The binder covered a patch on a ParB/Sulfiredoxin domain-containing protein from Pseudomonadota, where the end of a helix and the loop after it lay beside a second loop from much later in the chain. The patch mixed aromatic and aliphatic side chains with polar and acidic ones, and the binder was a helical minibinder of 80 residues. All complexes described here were computer models, and the outcomes were predicted from them rather than measured.

Target sequence: MRKQYHFRKVENDTYIWDVDNLVAFTQHFKVKEIPLSDIQELEEAYWYPDTHPTTQNILEHMQLIQQADFTYPIILCSQGRLMDGMHRVGKAKILGKDTISAVQFEIDPQADFINVDENDLIYDD

Starting binder sequence: QLDLAYYESLLRGPELSPRERRQLWYLYYFVADNPEYLSPEQRRRIEAIERDYRNRIRDDETERAFLEEIVRALVEAQNQ

The two are predicted to dock like this:
């Protein structure tokens, strides 16, 4: 499985969660169907918030959307924000679905890293 | 299966390493997912702690306090 991180900017800080931990924490959570209209990230610049993506960048994400697997629920924080599954959300939207399977934290875990260079995130302890 | 003495030992130092933090969070999420391992009193205390800390864990101090309360509840109410 591809190593992934979730990033969230709050003021001048970038908070980073290791998605492998999020999956492990939620693997036994009850799955619920939520409306795609509740997924705010569809209306945001999710992958390239500060840049303009190249055509190659768009094609890479389109391939990931086409390959997305609905077997795995998306992961939401306690406030309903997306922590994992943006390609599944994209696929559900393109297919015209009204809902998507999700798990949601009641108590959010703290970030695994704060303000760490993305290139350094590949290191494990 | 749950070695509570080990989890207590992680809380003896002044700070939690990233690894220790992850292990304590895993303990919490594991017991939340597997209530059959909890005594009735452990479950009640865990639920109360969750209510007290919902939307309030925003810094290392509050995070540590939450994890300490979870471990304390598990240890103190183990046979209740």

In the starting model, binder helix 2 laid W25, Y26, Y28 and Y29 across a surface formed by target F25, F29, F105, I107 and P109. On either side of these aromatics, binder R22 reached target N21 and D125, and binder D33 met target H28 and F29. Binder E50, R54, I57, E63 and F66 lined the target loop at E106, I107 and Q110. Each variant was compared with its parent, the best design up to that point.

Y28K/R58K/F66T scored below the starting design. Binder Y28 in helix 2 and F66 in helix 4 had both rested against target I107, while loop residue R58 only grazed target Q110. The variant could not be placed reliably on the target. Replacing two rings with polar side chains probably left the isoleucine less well covered, although the mutations were not tested separately.

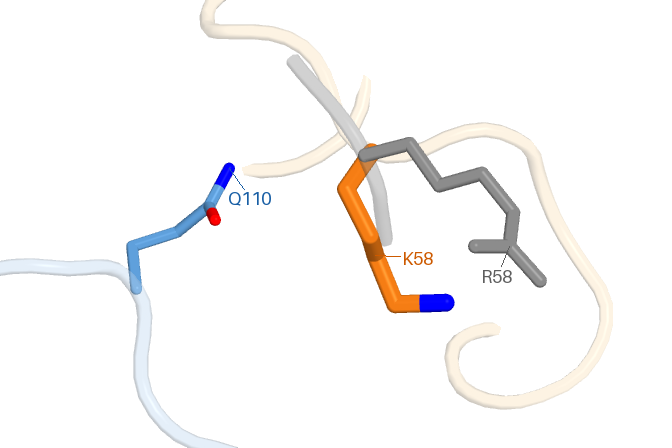
Binder R58K near target Q110, with the variant overlaid on the parent's pose and the old side chain in gray, the new one in orange and the target residue in blue. Dashes in these pictures mark polar contacts in a single prediction; some don't hold up in repeat predictions, and the text doesn't count them.

Y29L/E50D/D59S was predicted to bind worse, and the starting design remained the parent. Binder Y29 had nestled among target F25, F29, F105 and P109 and hydrogen-bonded to the backbone of target I107. Binder E50 in helix 3 also touched I107, and loop residue D59 brushed target Q110. No dependable binding geometry emerged for the variant. Leucine is hydrophobic but has neither a ring nor a hydroxyl, which made Y29L a plausible, though unisolated, cause.

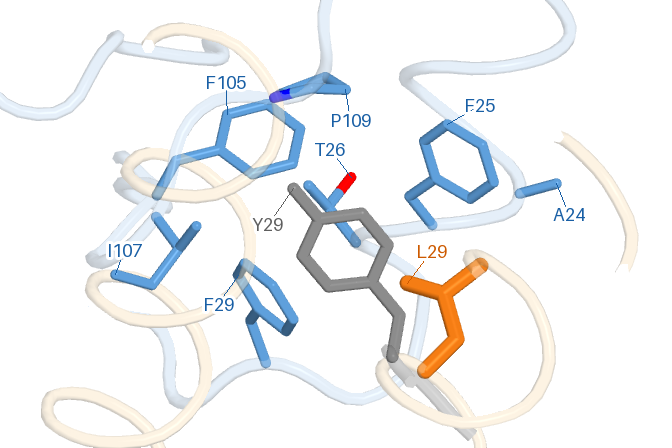
Binder Y29L overlaid on the parent's pose, among target residues including F25, F29, F105, I107 and P109.

D60A was predicted to be beneficial and was carried forward. The aspartate, in binder helix 4, had made no lasting contact with the target, and the alanine only just reached target Q110. Removing a negative charge near an acidic target loop may have helped, but the contacts themselves did not explain the gain.

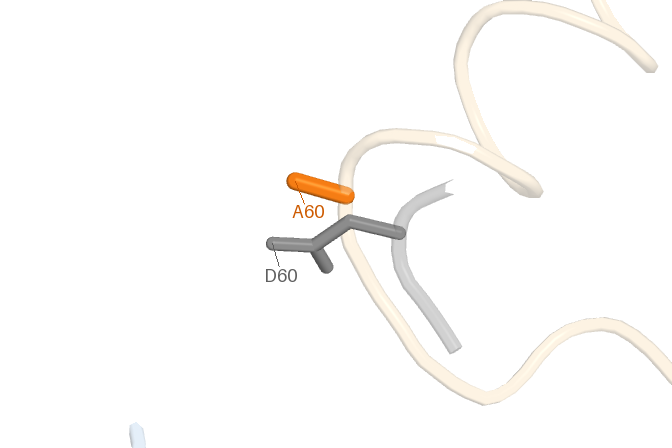
Binder D60A, with no target residue close enough to be drawn.

With R22N, predicted affinity decreased relative to the D60A parent. The arginine in helix 2 had leaned on target N21, whereas the asparagine hydrogen-bonded to N21 and touched target F25. Elsewhere, binder D33 gained a hydrogen bond to the backbone of target K30 and binder I57 gained contact with target Q110, but binder W25 lost target P109 and D33 lost target H28. This exchange offered no clear cause, and it showed that new hydrogen bonds need not improve a design.

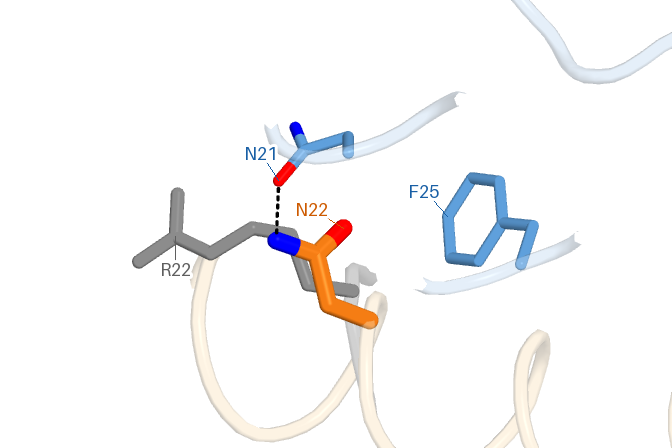
Binder R22N beside target N21 and F25.

Y29R was predicted to destabilize the complex severely. The tyrosine had joined both halves of the site, touching target F25 and F29 on one side and F105, P109 and the I107 backbone on the other. With arginine there, the binder had no well-defined position. As a lone mutation, this tied the loss to binder position 29, presumably because a flexible, charged side chain suited the hydrophobic cluster poorly.

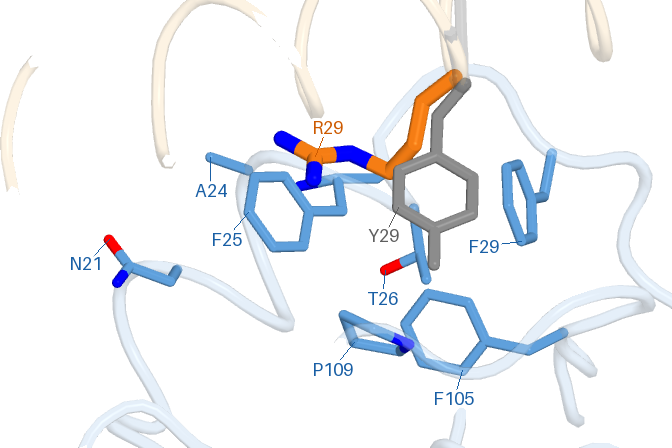
Binder Y29R superimposed on the parent's pose, with target residues including F25, F29, F105 and P109.

Y26R/R54E/N55Y/E63Y scored far below the parent. Binder E63 had lain against target Q110, and the other contacts had been slight: binder Y26 with target A24, F25 and Q27, binder R54 with target E106 and I107, and binder N55 with target S78 and Q79. The variant's placement was too uncertain to read. R54E may have introduced repulsion from target E106, and Y26R removed a ring near target F25, but neither could be singled out.

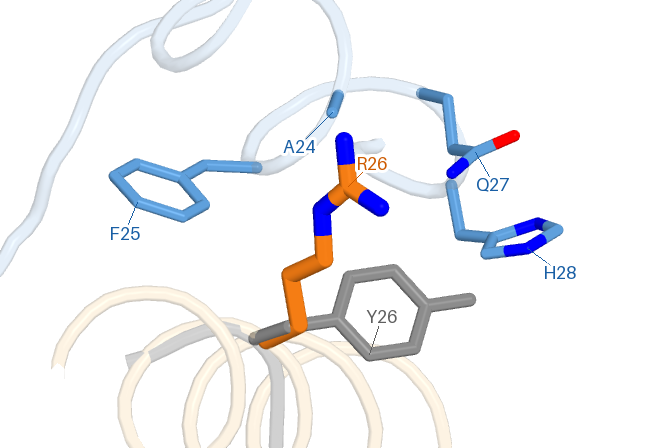
Binder Y26R laid onto the parent's pose, near target A24, F25, Q27 and H28.

For Y26A/R54K/E63K, predicted affinity decreased sharply. R54K preserved the positive charge near target E106, Y26A removed the ring that had skimmed the target helix, and E63K reversed the charge of a side chain resting on target Q110. No new contacts could be trusted. Since this variant and the previous one changed the same three positions, at least one of those side chains probably mattered more than its modest contacts suggested.

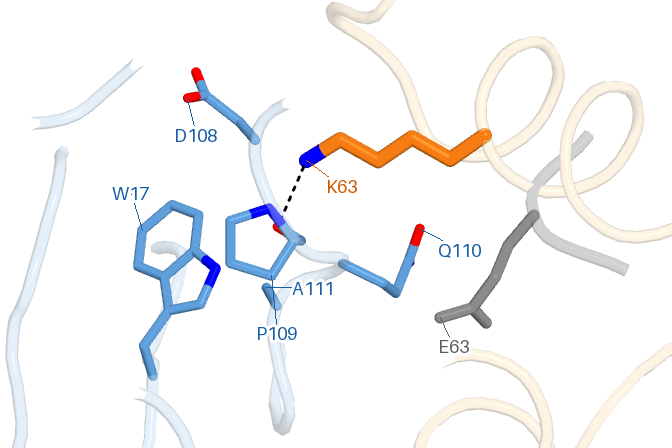
Binder E63K with target W17, D108, P109, Q110 and A111.

R21Q/Y26K/F30Q, all in helix 2, was predicted to bind much worse. In the parent, binder R21 had hydrogen-bonded to the backbone of target Q110 and A111 and formed a salt bridge with target D112. Binder Y26 had lightly touched the target helix, and F30 had no regular partner. The variant found no convincing fit. Glutamine could not have kept the salt bridge, but the removal of Y26 was again a possible cause.

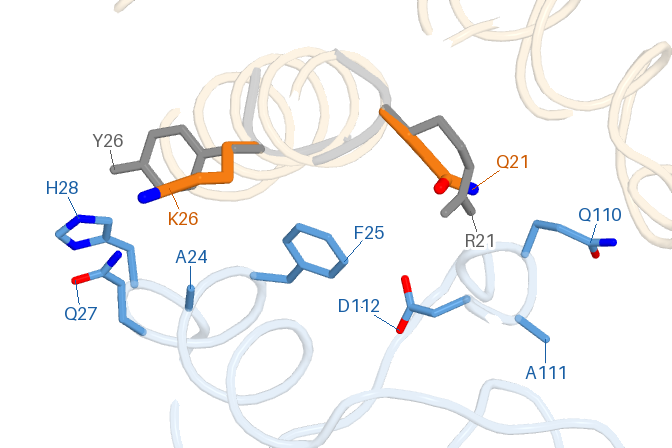
Binder R21Q and Y26K overlaid on the parent's pose, with target A24, F25, Q27, H28, Q110, A111 and D112.

D33G/E41S/A60D scored above the parent and replaced it, even though it undid D60A. Binder D33 in helix 2 had pressed against target H28 and F29, which the glycine hardly reached. Binder position 41 in helix 3 had no steady partner before or after, and the restored D60 had none either. Binder Y26 gained a hydrogen bond to target N21, binder Y29 gained one to the backbone of target D108, and binder N34 met target H28, while binder R21 lost its hydrogen bonds and salt bridge. Taking a carboxylate away from an aromatic surface may have lowered the cost of shedding water there, although D33G was not tested alone.

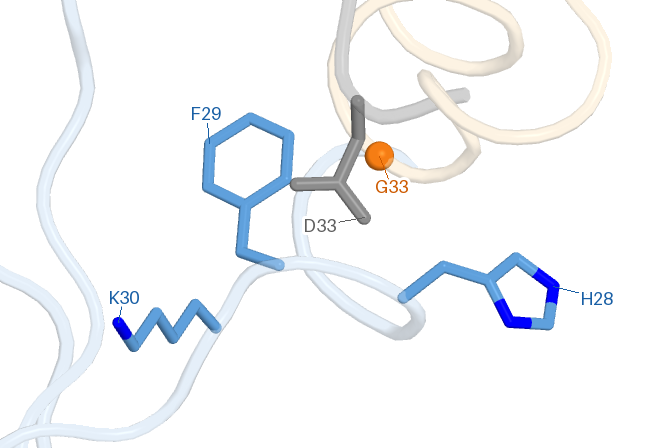
Binder D33G beside target H28, F29 and K30.

Y29V/A32D/N34T was predicted to be strongly deleterious in this new parent. Binder Y29 had occupied its hydrophobic cluster while bonding to the backbone of target I107 and D108, binder A32 had grazed target F29, and loop residue N34 had rested on target H28. The variant did not settle into a credible complex. Valine was probably too short to stand in for tyrosine, and A32D may have added to the loss by putting a carboxylate near target F29.

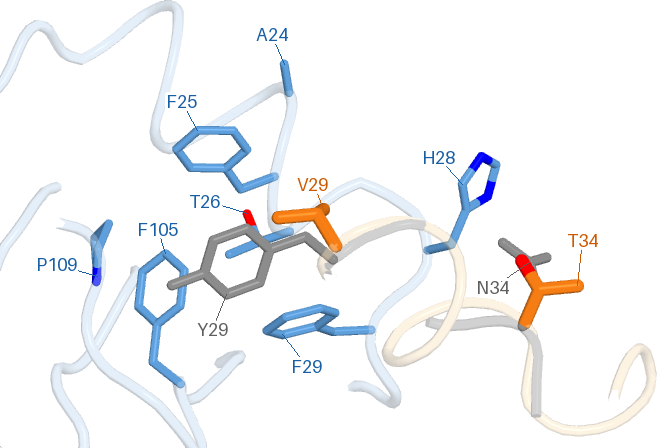
Binder Y29V and N34T superimposed on the parent's pose, with target residues including F25, H28, F29, F105 and P109.

R22N/F30Y/D60A was predicted to be roughly neutral and was not carried forward. None of the three original side chains had held a steady contact in the parent. The new N22 brushed target F25, Y30 lay against target H28, and A60 remained unengaged, while binder Y26 lost its hydrogen bond to target N21. Given the earlier single mutations, the opposing effects of R22N and D60A may have cancelled.

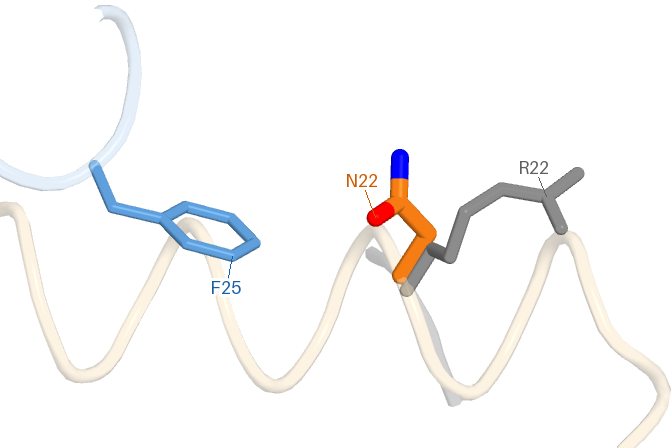
Binder R22N next to target F25.

Y26K/E50H/F66D was predicted to destabilize the complex greatly. Binder Y26 had bonded to target N21 and covered target F25, while binder E50 and F66 both touched target I107. E50 also sat against the like-charged target E106, so histidine might have eased some repulsion. The model was too uncertain to show this, and any benefit was probably outweighed by putting charges in place of two rings next to hydrophobic target residues.

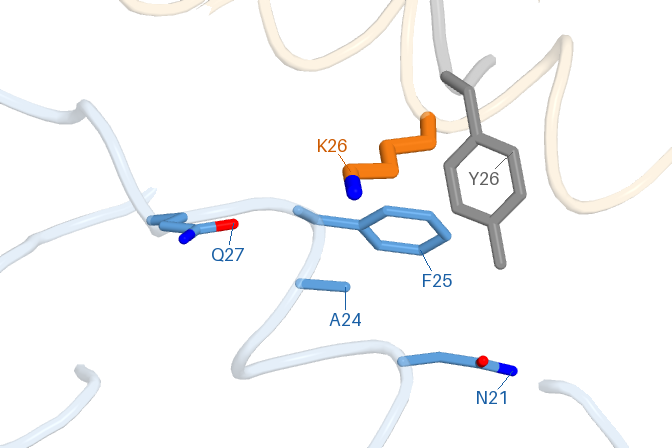
Binder Y26K with target N21, A24, F25 and Q27.

Predicted affinity decreased steeply with W25S/Y29I/N34L/E50Y. Binder W25 had spanned target I107 and Q110, one helical turn from Y29 in the central cluster. Binder N34 had touched target H28, and binder E50 had touched target E106 and I107. The variant had no reliable docked position. Losing two large aromatics from the same face of helix 2 likely removed much of the interface's core, which the new leucine and tyrosine did not make up for.

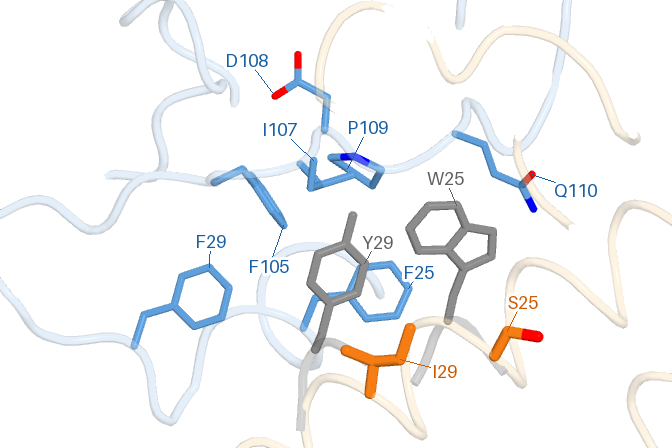
Binder Y29I and W25S laid onto the parent's pose, with target residues including F25, F29, F105, I107, P109 and Q110.

R21Q/W25T/N34L/E63T scored far below the parent. Binder R21 had no persistent contact in this parent and E63 only skimmed target Q110, so the more substantial contacts at stake were those of W25 with target I107 and Q110 and of N34 with target H28. The binding mode became uncertain even with binder Y29 intact. Threonine offers far less surface than tryptophan, making W25T a reasonable suspect, but both variants that replaced W25 also carried N34L.

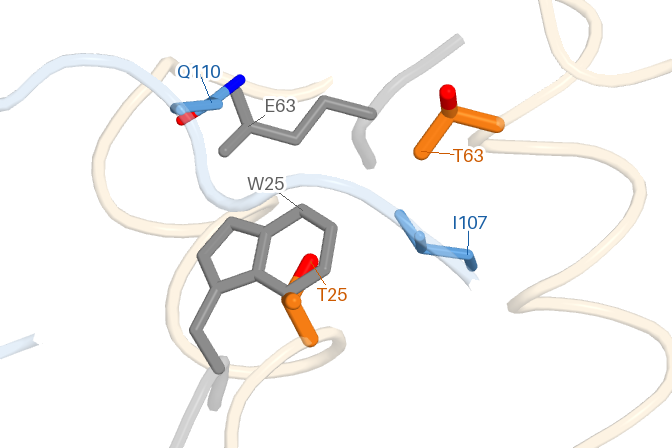
Binder W25T and E63T with target I107 and Q110.

G33A/Q42A/N55D/D60A was predicted to bind better and became the parent. Alanine at binder position 33 fitted against target H28 and F29, which glycine had scarcely reached. Binder positions 42 and 60 made no steady contacts before or after, and N55D gave up a faint contact with target S78 and Q79. Binder R22, W25 and Y26 gained packing against target N21, F25 and A24, respectively. In exchange, the hydrogen bonds from binder Y26 to target N21 and from binder Y29 to target D108 disappeared, as did binder N34's contact with target H28. A methyl group plausibly filled the space at position 33 without the burden of aspartate's charge, but the credit could not be divided, and D60A had once helped on its own.

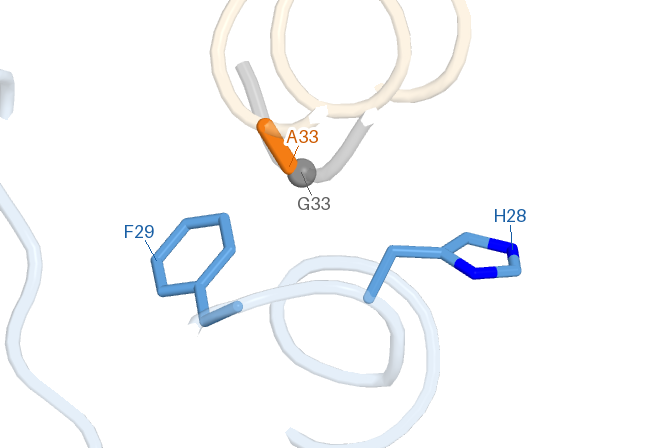
Binder G33A beside target H28 and F29.

Y29V, made alone, was predicted to be highly deleterious. In the parent, the tyrosine still contacted target F25, F29, F105 and P109 and bonded to the I107 backbone, whereas the valine variant could not be positioned with confidence. This showed that Y29V needed no help from A32D or N34T to cause a large loss. Hydrophobic character alone seemed insufficient here, although the contributions of the ring and the hydroxyl were not separated.

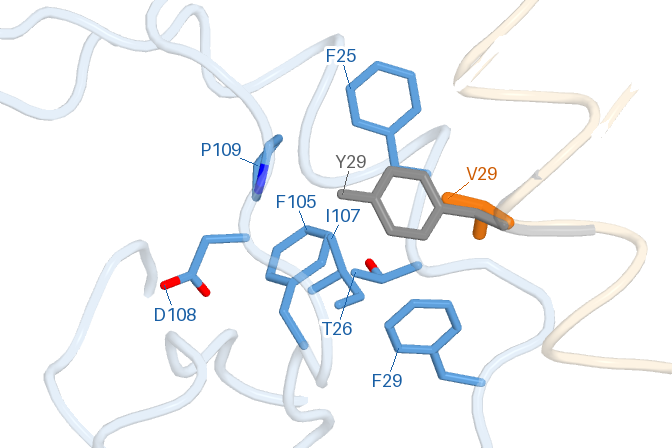
Binder Y29V overlaid on the parent's pose, among target residues including F25, F29, F105, I107 and P109.

R22Y/Y26F/F30A/A33G was predicted to bind far worse, so the parent was kept. Binder Y22 retained the arginine's contact with target N21 and added target F25. Binder F26 still covered target A24 and F25 but, lacking the hydroxyl, lost the hydrogen bond to target Q27. F30A gave up contact with target H28, and A33G left only a light touch on target H28 and F29. Weaker coverage of this edge of the site probably outweighed both the added ring and a new salt bridge between binder R54 and target E106.

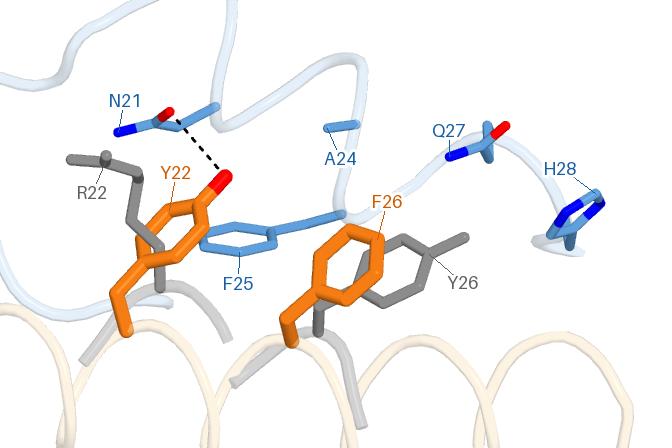
Binder Y26F and R22Y with target N21, A24, F25, Q27 and H28.

The best design overall was the one produced by G33A/Q42A/N55D/D60A, which differed from the start by D33A/E41S/Q42A/N55D/D60A. It scored far above the starting design, and its interface was modeled with confidence.

Final binder sequence: QLDLAYYESLLRGPELSPRERRQLWYLYYFVAANPEYLSPSARRRIEAIERDYRDRIRDAETERAFLEEIVRALVEAQNQ

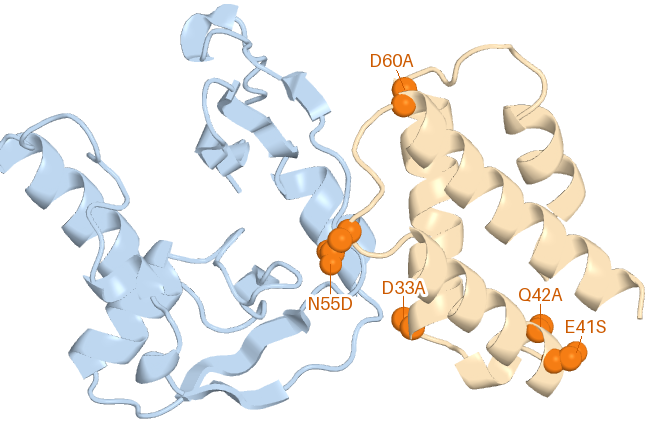
The whole final complex, with the target in pale blue, the binder in pale orange and the side chains that differ from the start as orange spheres.

Against this target, the predictions favored an aromatic face on binder helix 2. The firmest evidence was for tyrosine at position 29, with its ring among target F25, F29, F105 and P109 and a hydrogen bond to the I107 backbone. Support for its neighbors came only from combined mutations: binder W25 against target F25 and I107, binder Y28 against target I107, and binder Y26 against target A24 and F25 with a hydrogen bond to Q27. Combined mutations also pointed to a small, uncharged residue at binder position 33, where alanine met target H28 and F29 while binder F30 helped cover H28.

Around this core, the favored design kept binder R22 beside target N21, R21 bonded to the backbone of target Q110 and A111, E50 and R54 along target E106 and I107, and I57 and E63 against target Q110. The predictions disfavored aliphatic or charged replacements for binder Y29, asparagine alone at position 22, and combinations that traded the interface aromatics for small or charged side chains. Extra hydrogen bonds or salt bridges at the rim did not by themselves signal better predicted binding, and every improvement left the aromatic face intact.